A nanobody against the ribosomal silencing factor RsfS

The surface of bacterial RsfS considered here is a stretch of β-sheet bordered by loops and helices. It mixes aromatic and aliphatic side chains with acidic groups and exposed backbone.

The target sequence is: MIRLLWKKKADDIVLLNLKKLSSMTDYFVICSAGSDIHARVLADTVMEGLKGKAEVSHIEGYDGGKWILIDCYQVVLHIFRPEVREYYALERLWGDAPREDFPEG

The starting nanobody (VHH) is: QVQLVESGGGLVQAGGSLRLSCAASGRTFLILLMGWFRQAPGKEREFVAAINALRGSTYYADSVKGRFTISRDNAKNTVYLQMNSLKPEDTAVYYCAAGLRPLGPLKPSSYSYWGQGTQVTVSS

A model of the two together, with the target as the first chain:
């Protein structure tokens, strides 16, 4: 998943480890997209890459492109426009979870 | 998986009160929006009330403002709808719904999980 996001130029990729908080979901992956179209490209790329490898339970917000959520059971992907990401600050809500940053190099 | 189970529906006289409950189970930590919708026979499903699980903000349909109150017990993963001053036009099947983002509380498309519904009947 993270390699696909890097390949399509997702910004500020963060991995949150939820294993202490949930037996059913292991990770949140949070990233930013530069436009609504870019967010949908990221979502499409991830969904194609998961084909035959993982099951997608739900997708929310695809049409809007401001906050796209892809629920893959063990991993939940959040794709944000930067202003929406800052406003909701999900990373702060889960601040006790171990965190890895994947900045674009 | 998130499962939602409604309870508390029934028959009540106009002017009476009922309290609906919706218990969430499974991956409940994913839920950031909870809401109530209703559907009367021959009508489309309509928004009743919602609560933002992050900040506690509440939203109500105009037809129920001042009469219905939505609340949440985070420890029990349960949301409640207190319905006061009930009218015959409140008669419907009431559905609990849960969304994974706190956006679009009035829209059914914002909710990924739905309960089976509970019947509320208000007699005149």
């Amino acid at each position: 998943m993270i390699r696909l996001l890097w390949k399509k130029k997702a910004d500020d990729i963060v991995l949150l480890n939820l294993k202490k908080l949930s037996s059913m979901t292991d990770y949140f992956v949070i990233c930013s997209a530069g436009s609504d179209i870019h967010a949908r490209v990221l979502a499409d790329t991830v969904m194609e890459g998961l084909k035959g490898k993982a099951e997608v339970s739900h997708i929310e917000g695809y049409d809007g492109g401001k906050w796209i959520l892809i629920d893959c059971y063990q991993v939940v992907l959040h794709i944000f426009r930067p202003e929406v990401r800052e406003y909701y600050a999900l990373e702060r809500l889960w601040g006790d979870a171990p965190r890895e940053d994947f900045p674009e190099g | 998986q998130v499962q939602l189970v409604e309870s508390g529906g029934g028959l009540v006289q106009a002017g009476g009160s009922l309290r609906l409950s919706c218990a969430a189970s499974g991956r409940t930590f994913l839920i950031l929006l909870m809401g109530w919708f209703r559907q009367a026979p021959g009508k489309e499903r309509e928004f009743v009330a919602a609560i933002n699980a992050l900040r506690g903000s509440t939203y109500y349909a105009d037809s129920v403002k001042g009469r219905f109150t939505i609340s949440r017990d985070n420890a029990k993963n349960t949301v409640y709808l207190q319905m006061n001053s009930l009218k015959p036009e409140d008669t419907a099947v009431y559905y609990c719904a849960a969304g994974l983002r706190p956006l679009g509380p009035l829209k059914p498309s914002s909710y990924s999980y739905w309960g089976q519904g509970t019947q509320v009947t208000v007699s005149s």

Residues are numbered sequentially along each chain, not by an antibody scheme. All structures are computed, and every change in binding is a model's estimate for that variant's interface rather than a measurement.

The first variant is L32N/N52D/G99A, one substitution in each CDR. The starting nanobody cannot be placed reliably on RsfS, so the old residues have no assignable contacts. The variant is predicted to strengthen binding and becomes the current lead. D52 grazes target Y88, A99 grazes target E60, and N32 has no stable partner, contacts too faint to explain the gain.

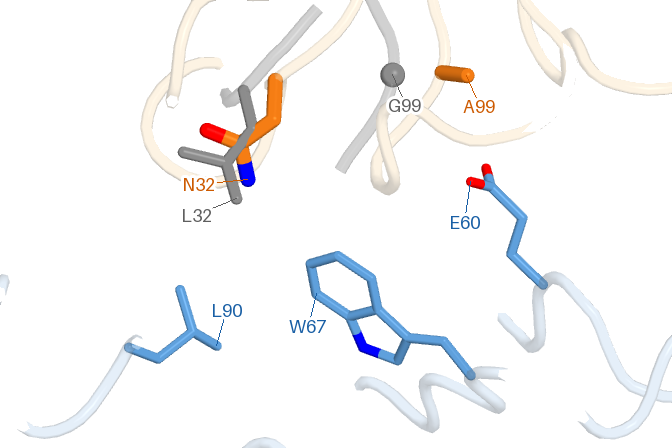
L32N and G99A near target E60, W67 and L90, with old side chains gray, new ones orange and target residues blue. Dashes in these pictures mark polar contacts in a single prediction; the discussion ignores those that don't recur across predictions.

R27K/P102V alters two loops. In CDR1, R27 forms a salt bridge with target D71 and hydrogen bonds to the backbone of target M24 and Y73; in CDR3, P102 rests against target W67 and Y88. The calculation strongly disfavors the pair, and no reliable complex emerges. Lysine may be unable to reproduce arginine's spread of hydrogen bonds, or the loop may need proline's rigidity.

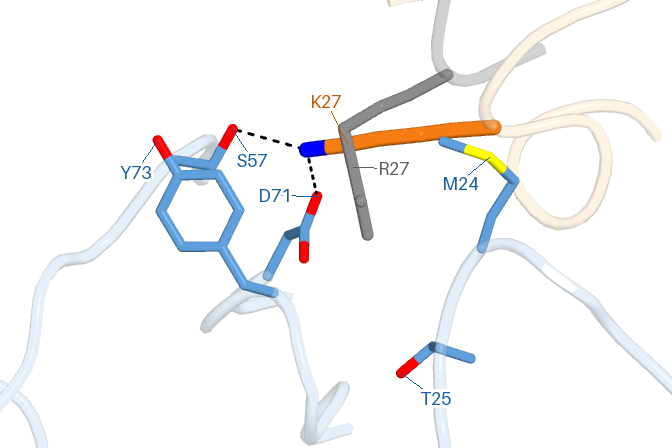
R27K beside target M24, T25, S57, D71 and Y73.

R101V/K107E lies within CDR3. R101 makes a salt bridge and a backbone hydrogen bond with target E60 and contacts target W67 and L69, while K107 has no steady partner. The variant is predicted to boost binding and is carried forward. V101 keeps the backbone bond and the packing, suggesting that the salt bridge is dispensable, and E107 remains unengaged. Elsewhere, D52 gains a hydrogen bond to target Y88 and L103 reaches target K66.

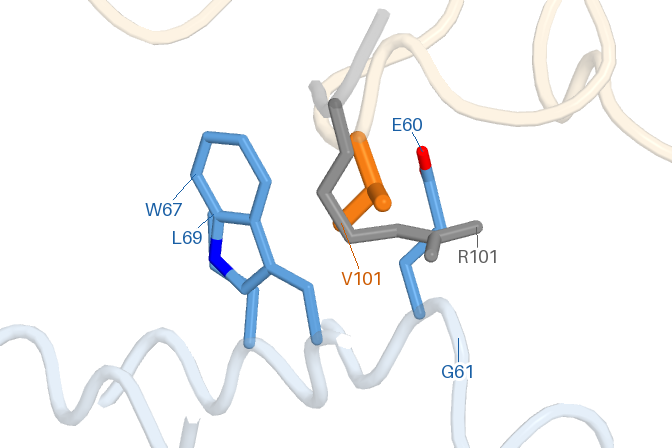
R101V with target E60, G61, W67 and L69.

R27W/R55W/L100Y/L103I changes the R27 network and three other sites. R55 in CDR2 lies against target Y87 and Y88, L100 against target H58, E60 and L69, and L103 against target K66 and Y88. These substitutions are expected to hurt greatly. The model finds no dependable placement, perhaps because three new aromatic rings crowd the interface and the salt bridge to target D71 is forfeited.

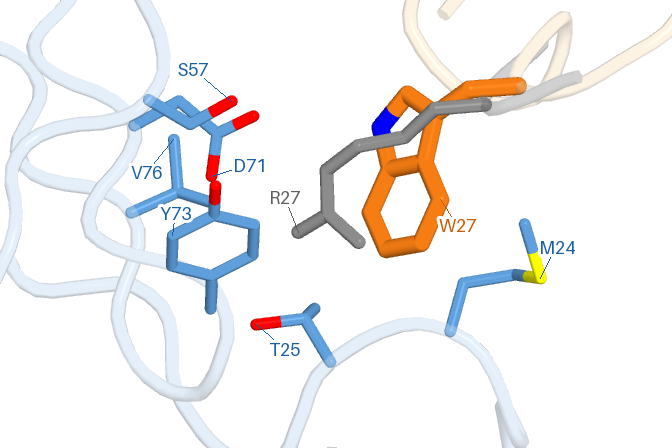
R27W among target M24, T25, S57, D71, Y73 and V76.

R27G/F29N/L100E/L103I revisits three of those positions and adds F29, which contacts target M24 and T25 from CDR1. Binding is predicted to weaken sharply, with no trustworthy arrangement of the chains. Glycine removes the arginine's bonding groups, and E100 would bring a negative charge toward target E60; either could contribute.

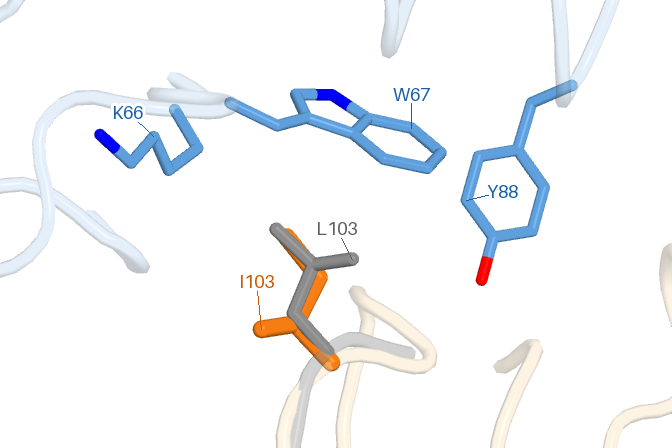
L103I, laid onto the earlier design's pose, with target K66, W67 and Y88.

In A53L/L54I/L100S, A53 has no steady contact, its CDR2 neighbor L54 touches target W67, Y88 and L90, and L100 lies across target H58, E60 and L69. The calculation favors this variant, which becomes the current lead. S100 keeps the backbone bond to target E60 and adds hydrogen bonds to target H58 and E60, while I54 loses target L90 and L53 stays free. F29 also reaches target F28, and S112 settles against target E60. A small hydroxyl plausibly suits this polar part of the sheet, though its effect is not isolated.

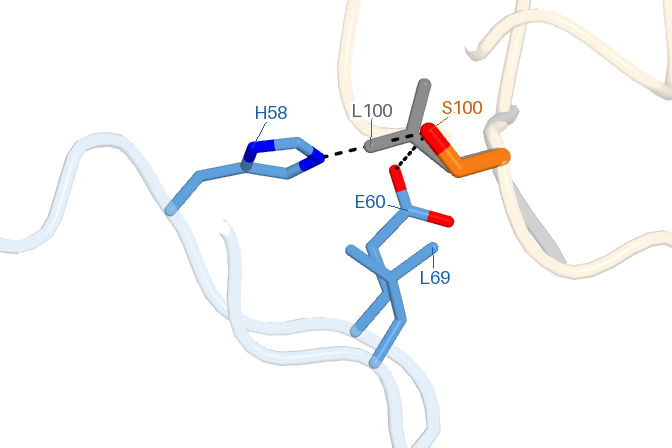
L100S beside target H58, E60 and L69.

N32H/L103Y/Y113I replaces an asparagine that brushes target W67, the leucine against target K66 and Y88, and a CDR3 tyrosine hydrogen bonded to target H58. It is predicted to diminish binding greatly. The complex becomes too uncertain to read, but isoleucine cannot make the tyrosine's bond, and rings at 32 and 103 may fit poorly.

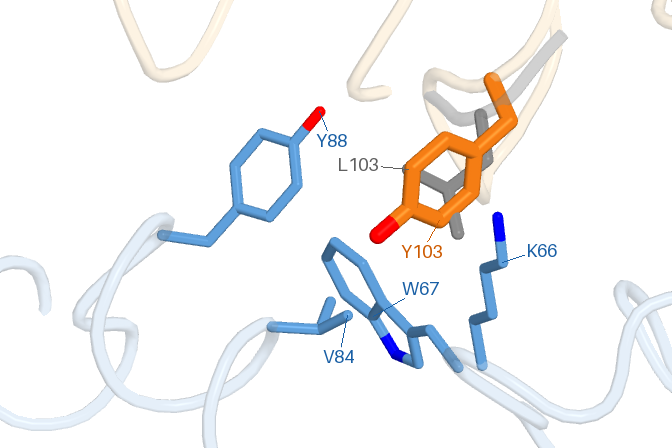
L103Y with target K66, W67, V84 and Y88.

I54L/A99S/V101T follows. I54 touches target W67 and Y88, A99 grazes target E60, and V101 lies against target E60 and W67. The set is strongly disfavored by the calculation, even though L54 regains target L90 and both new hydroxyls bond to target E60. S100 loses its packing with target L69, and S112 its packing with target E60. The added bonds may not repay the cost of burying polar groups and loosening the fit.

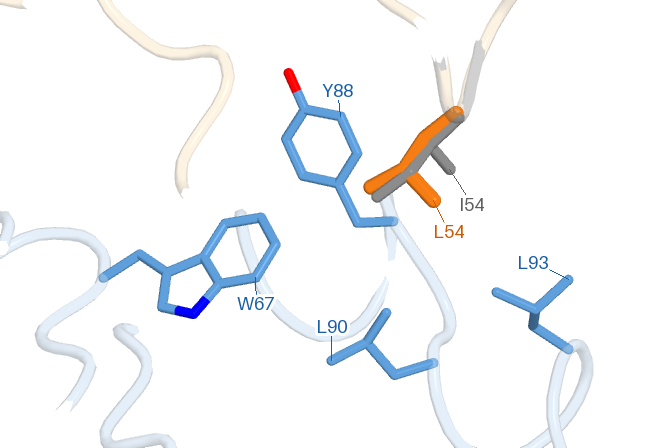
I54L near target W67, Y88, L90 and L93.

N32R/A99G changes two residues in glancing contact with target W67 and E60, respectively. It is expected to hurt badly. R32 skims target F28, W67, L69, H78 and L90, and S100 loses a hydrogen bond to target E60. An unpaired charge in largely nonpolar surroundings is one likely cost, and a more flexible CDR3 is another.

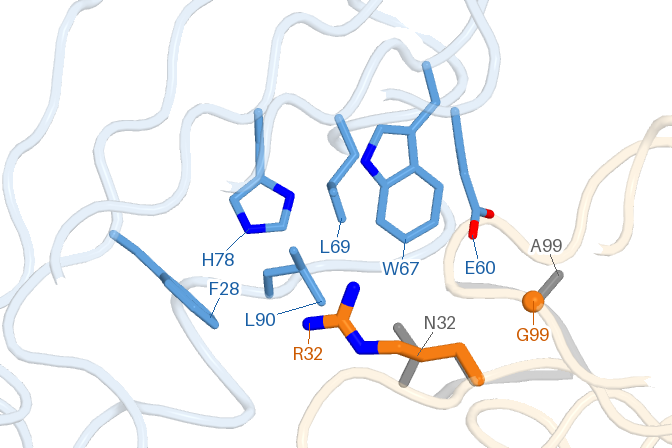
N32R and A99G with target F28, E60, W67, L69, H78 and L90.

L30Y/S57V/S110D/S112T spans all three loops. L30 contacts target F28, D71 and V76, binder S57 is free, S110 grazes target E60, and S112 hydrogen bonds to it. Binding is predicted to weaken substantially. Y30 bonds to target D71 and trades target F28 and V76 for H58, T112 keeps its bond, V57 brushes target Y87, and D110 has no partner. Lost nonpolar contact, including that between S100 and target L69, may outweigh the new bond.

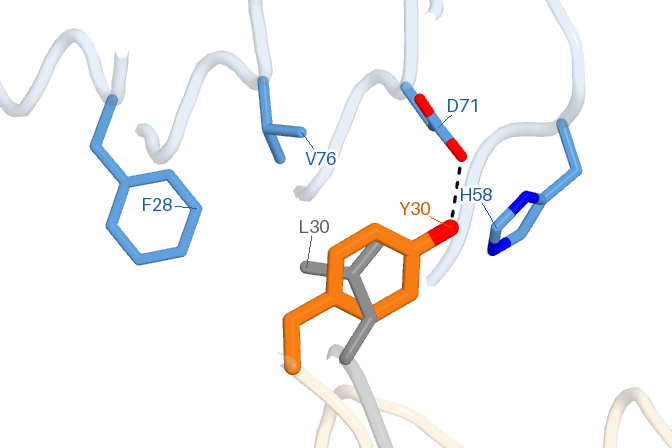
L30Y among target F28, H58, D71 and V76.

L30I/R55P/P102F/L103V alters the same leucine along with three residues that surround target Y88. The calculation heavily disfavors the combination and yields no convincing complex. Proline cannot replace the hydrogen bond from R55 to the backbone of target Y87, and reshaping positions 102 and 103 probably disturbs their fit against the aromatic rings.

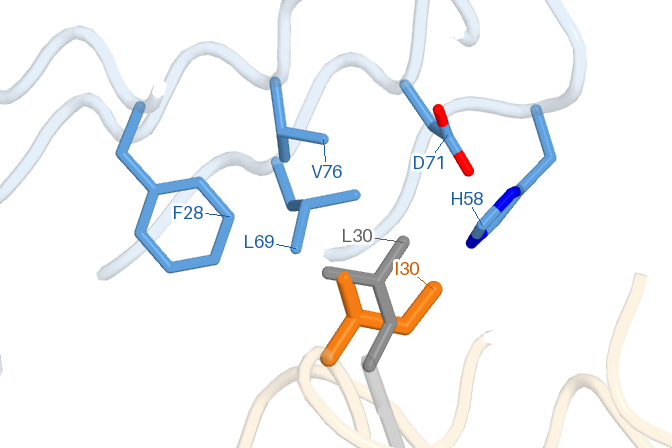
L30I with target F28, H58, L69, D71 and V76.

In G26L/R27N/D52N/S100V, G26 grazes target M24, R27 links target M24, D71 and Y73, D52 bonds to target Y88, and S100 bonds to target H58 and E60. The variant is predicted to diminish binding steeply. N52 preserves its bond, but L26 is unengaged, N27 touches only target M24, and V100 hydrogen bonds only through its backbone. F29 and L30 also lose contacts, suggesting that R27 helps seat CDR1.

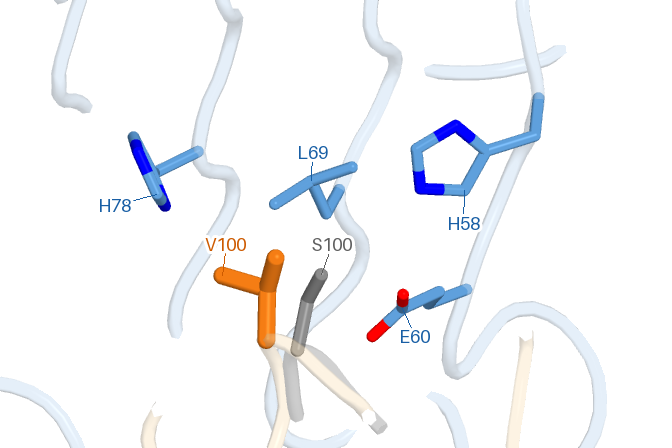
S100V beside target H58, E60, L69 and H78.

R27G/S100A/L103F/S112A replaces that same arginine, two serines bonded to target E60, and the leucine on target K66 and Y88. This is expected to hurt severely, and the nanobody's position becomes uncertain. Removing side-chain hydrogen bonds from two loops at once is a likely cause.

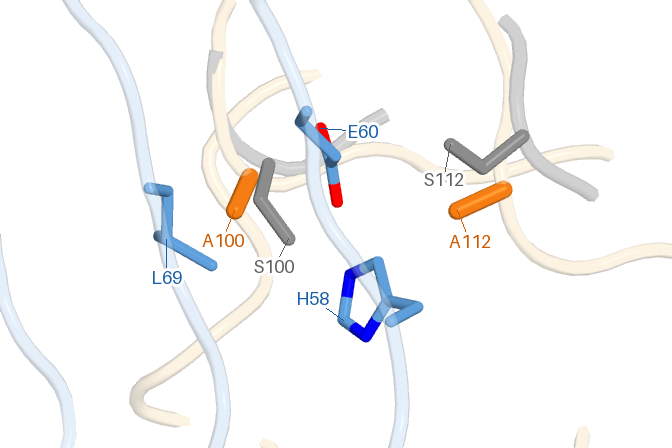
S100A and S112A near target H58, E60 and L69.

G26L/L103F/S112D involves residues next to target M24, target K66 and Y88, and target E60, respectively. It is strongly disfavored by the calculation. F103 adds target W67, but D112 puts a carboxylate close to that of target E60. L26 has no stable contact, and although F29 reaches target W94, CDR1 loses contacts with target M24 and F28. Charge repulsion and a shifted CDR1 are both plausible costs.

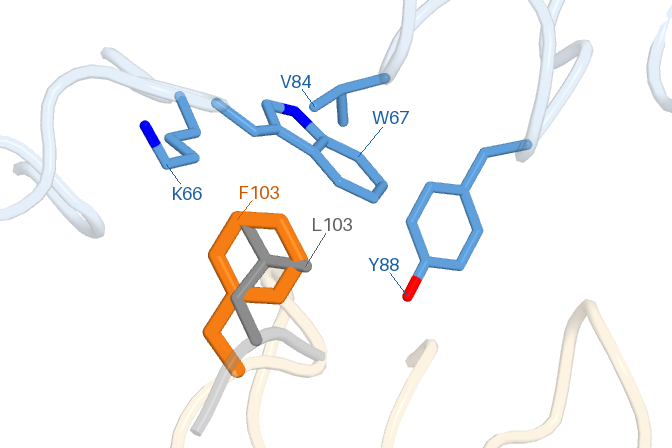
L103F with target K66, W67, V84 and Y88.

F29L/A99S/S100L/V101T changes F29, which covers target M24, T25 and F28, and the CDR3 segment running along target E60. The variant is predicted to weaken binding. L29 moves to target W94 and S99 bonds to target E60, but positions 100 and 101 lose their backbone bonds to that glutamate. D52 and Y113 lose hydrogen bonds too, so the loops probably sit less well overall.

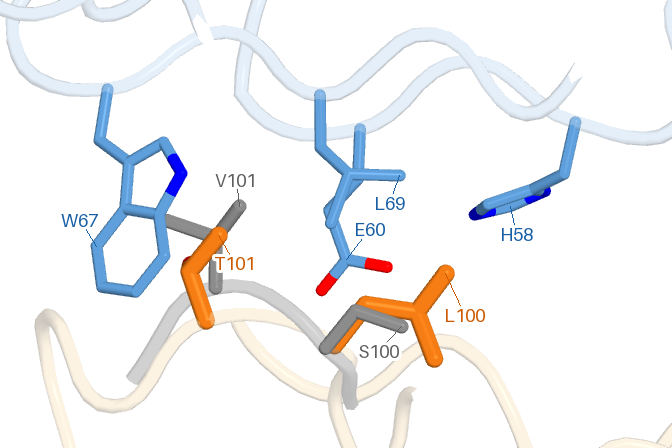
S100L and V101T beside target H58, E60, W67 and L69.

F29Y/N32Y stays within CDR1, where F29 contacts target M24, T25 and F28, and N32 brushes target W67. The pair is expected to hurt. Yet Y29 keeps its partners, adds target W94 and bonds to the backbone of target T25, while Y32 meets target W67 and L90. These contacts do not explain the loss.

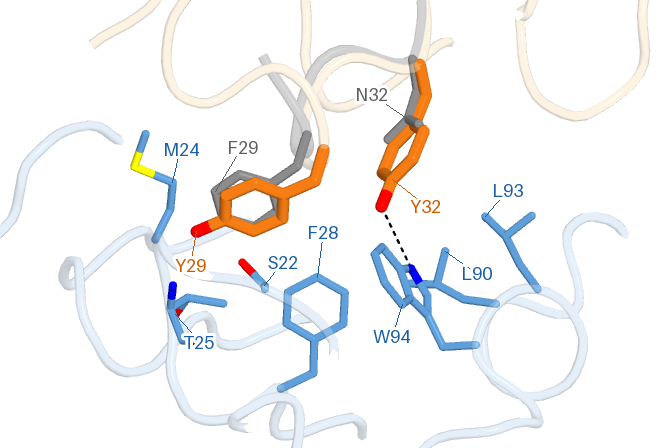
F29Y and N32Y with target S22, M24, T25, F28, L90, L93 and W94.

R55Y/V101H replaces the arginine on target Y87 and Y88 and the valine on target E60 and W67. Binding is predicted to diminish greatly. Both new residues retain those contacts, and H101 adds target G61. However, D52 loses its bond to target Y88, and S100 and S112 lose packing, suggesting that the rings displace their neighbors.

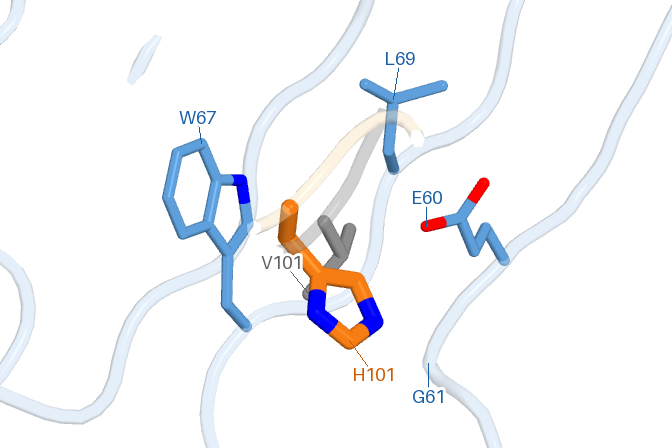
V101H near target E60, G61, W67 and L69.

In F29Q/M34S/G104E/S110A, F29 lies on target M24, T25 and F28, S110 grazes target E60, and M34 and G104 have no steady partners. The variant is predicted to boost binding and becomes the current lead. Q29 hydrogen bonds to target S22 and contacts target M24 and W94, while the other three gain no contacts. L103 adds target W67 and V84, L30 trades target F28 and D71 for M24, and I54 leaves target W67. Glutamine may suit the partly polar target loop, but indirect effects of the other substitutions could matter as much.

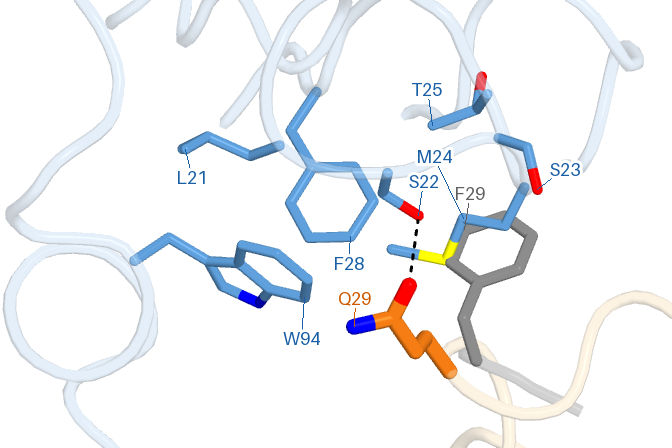
F29Q among target L21, S22, S23, M24, T25, F28 and W94.

I54L/R55K/Y113T changes residues that contact target Y88, target Y87 and Y88, and target H58, respectively. Predicted binding is essentially unchanged, and the current lead stays. L54 adds target W67, K55 reproduces the arginine's contacts, and T113 disengages; Q29 and D52 lose some packing. These positions appear to allow some latitude, unless gains and losses simply cancel.

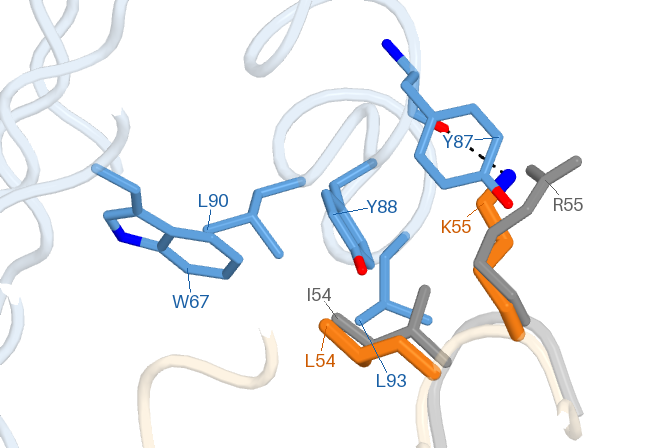
I54L and R55K with target W67, Y87, Y88, L90 and L93.

The best design overall carries F29Q/L32N/M34S/N52D/A53L/L54I/G99A/L100S/R101V/G104E/K107E/S110A and is strongly favored by the calculation over the starting nanobody.

Its sequence is: QVQLVESGGGLVQAGGSLRLSCAASGRTQLINLSGWFRQAPGKEREFVAAIDLIRGSTYYADSVKGRFTISRDNAKNTVYLQMNSLKPEDTAVYYCAAASVPLEPLEPSAYSYWGQGTQVTVSS

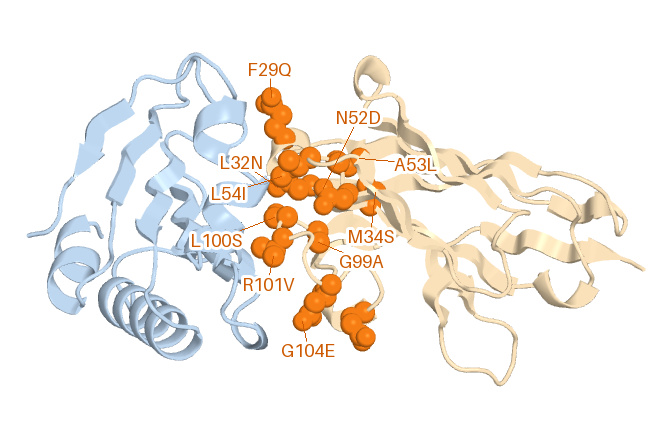
The whole final complex, with the target pale blue, the binder pale orange and side chains that differ from the start as orange spheres.

The predictions favor a binder that engages three parts of RsfS, although no substitution is tested alone and each preference is an inference. Along the sheet, they favor backbone hydrogen bonds from binder positions 100 and 101 to target E60, with a small serine at 100, a compact nonpolar valine at 101 and a further hydrogen bond from S112. Around target W67, Y87 and Y88, they favor proline at 102, leucine at 103, an aliphatic residue at 54, a hydrogen bonding partner at 52 and a long basic side chain at 55. By the target loops, they favor arginine at 27 to pair with target D71 and the backbone of target M24 and Y73, with Q29 and L30 alongside.

Every variant that replaces binder R27, P102, L103 or S112 is strongly disfavored. The predictions also argue against acidic side chains facing target E60, large residues at binder position 32, and extra aromatic rings at the interface. Added contacts alone do not earn a better prediction, particularly when they come at the expense of neighboring hydrogen bonds and packing.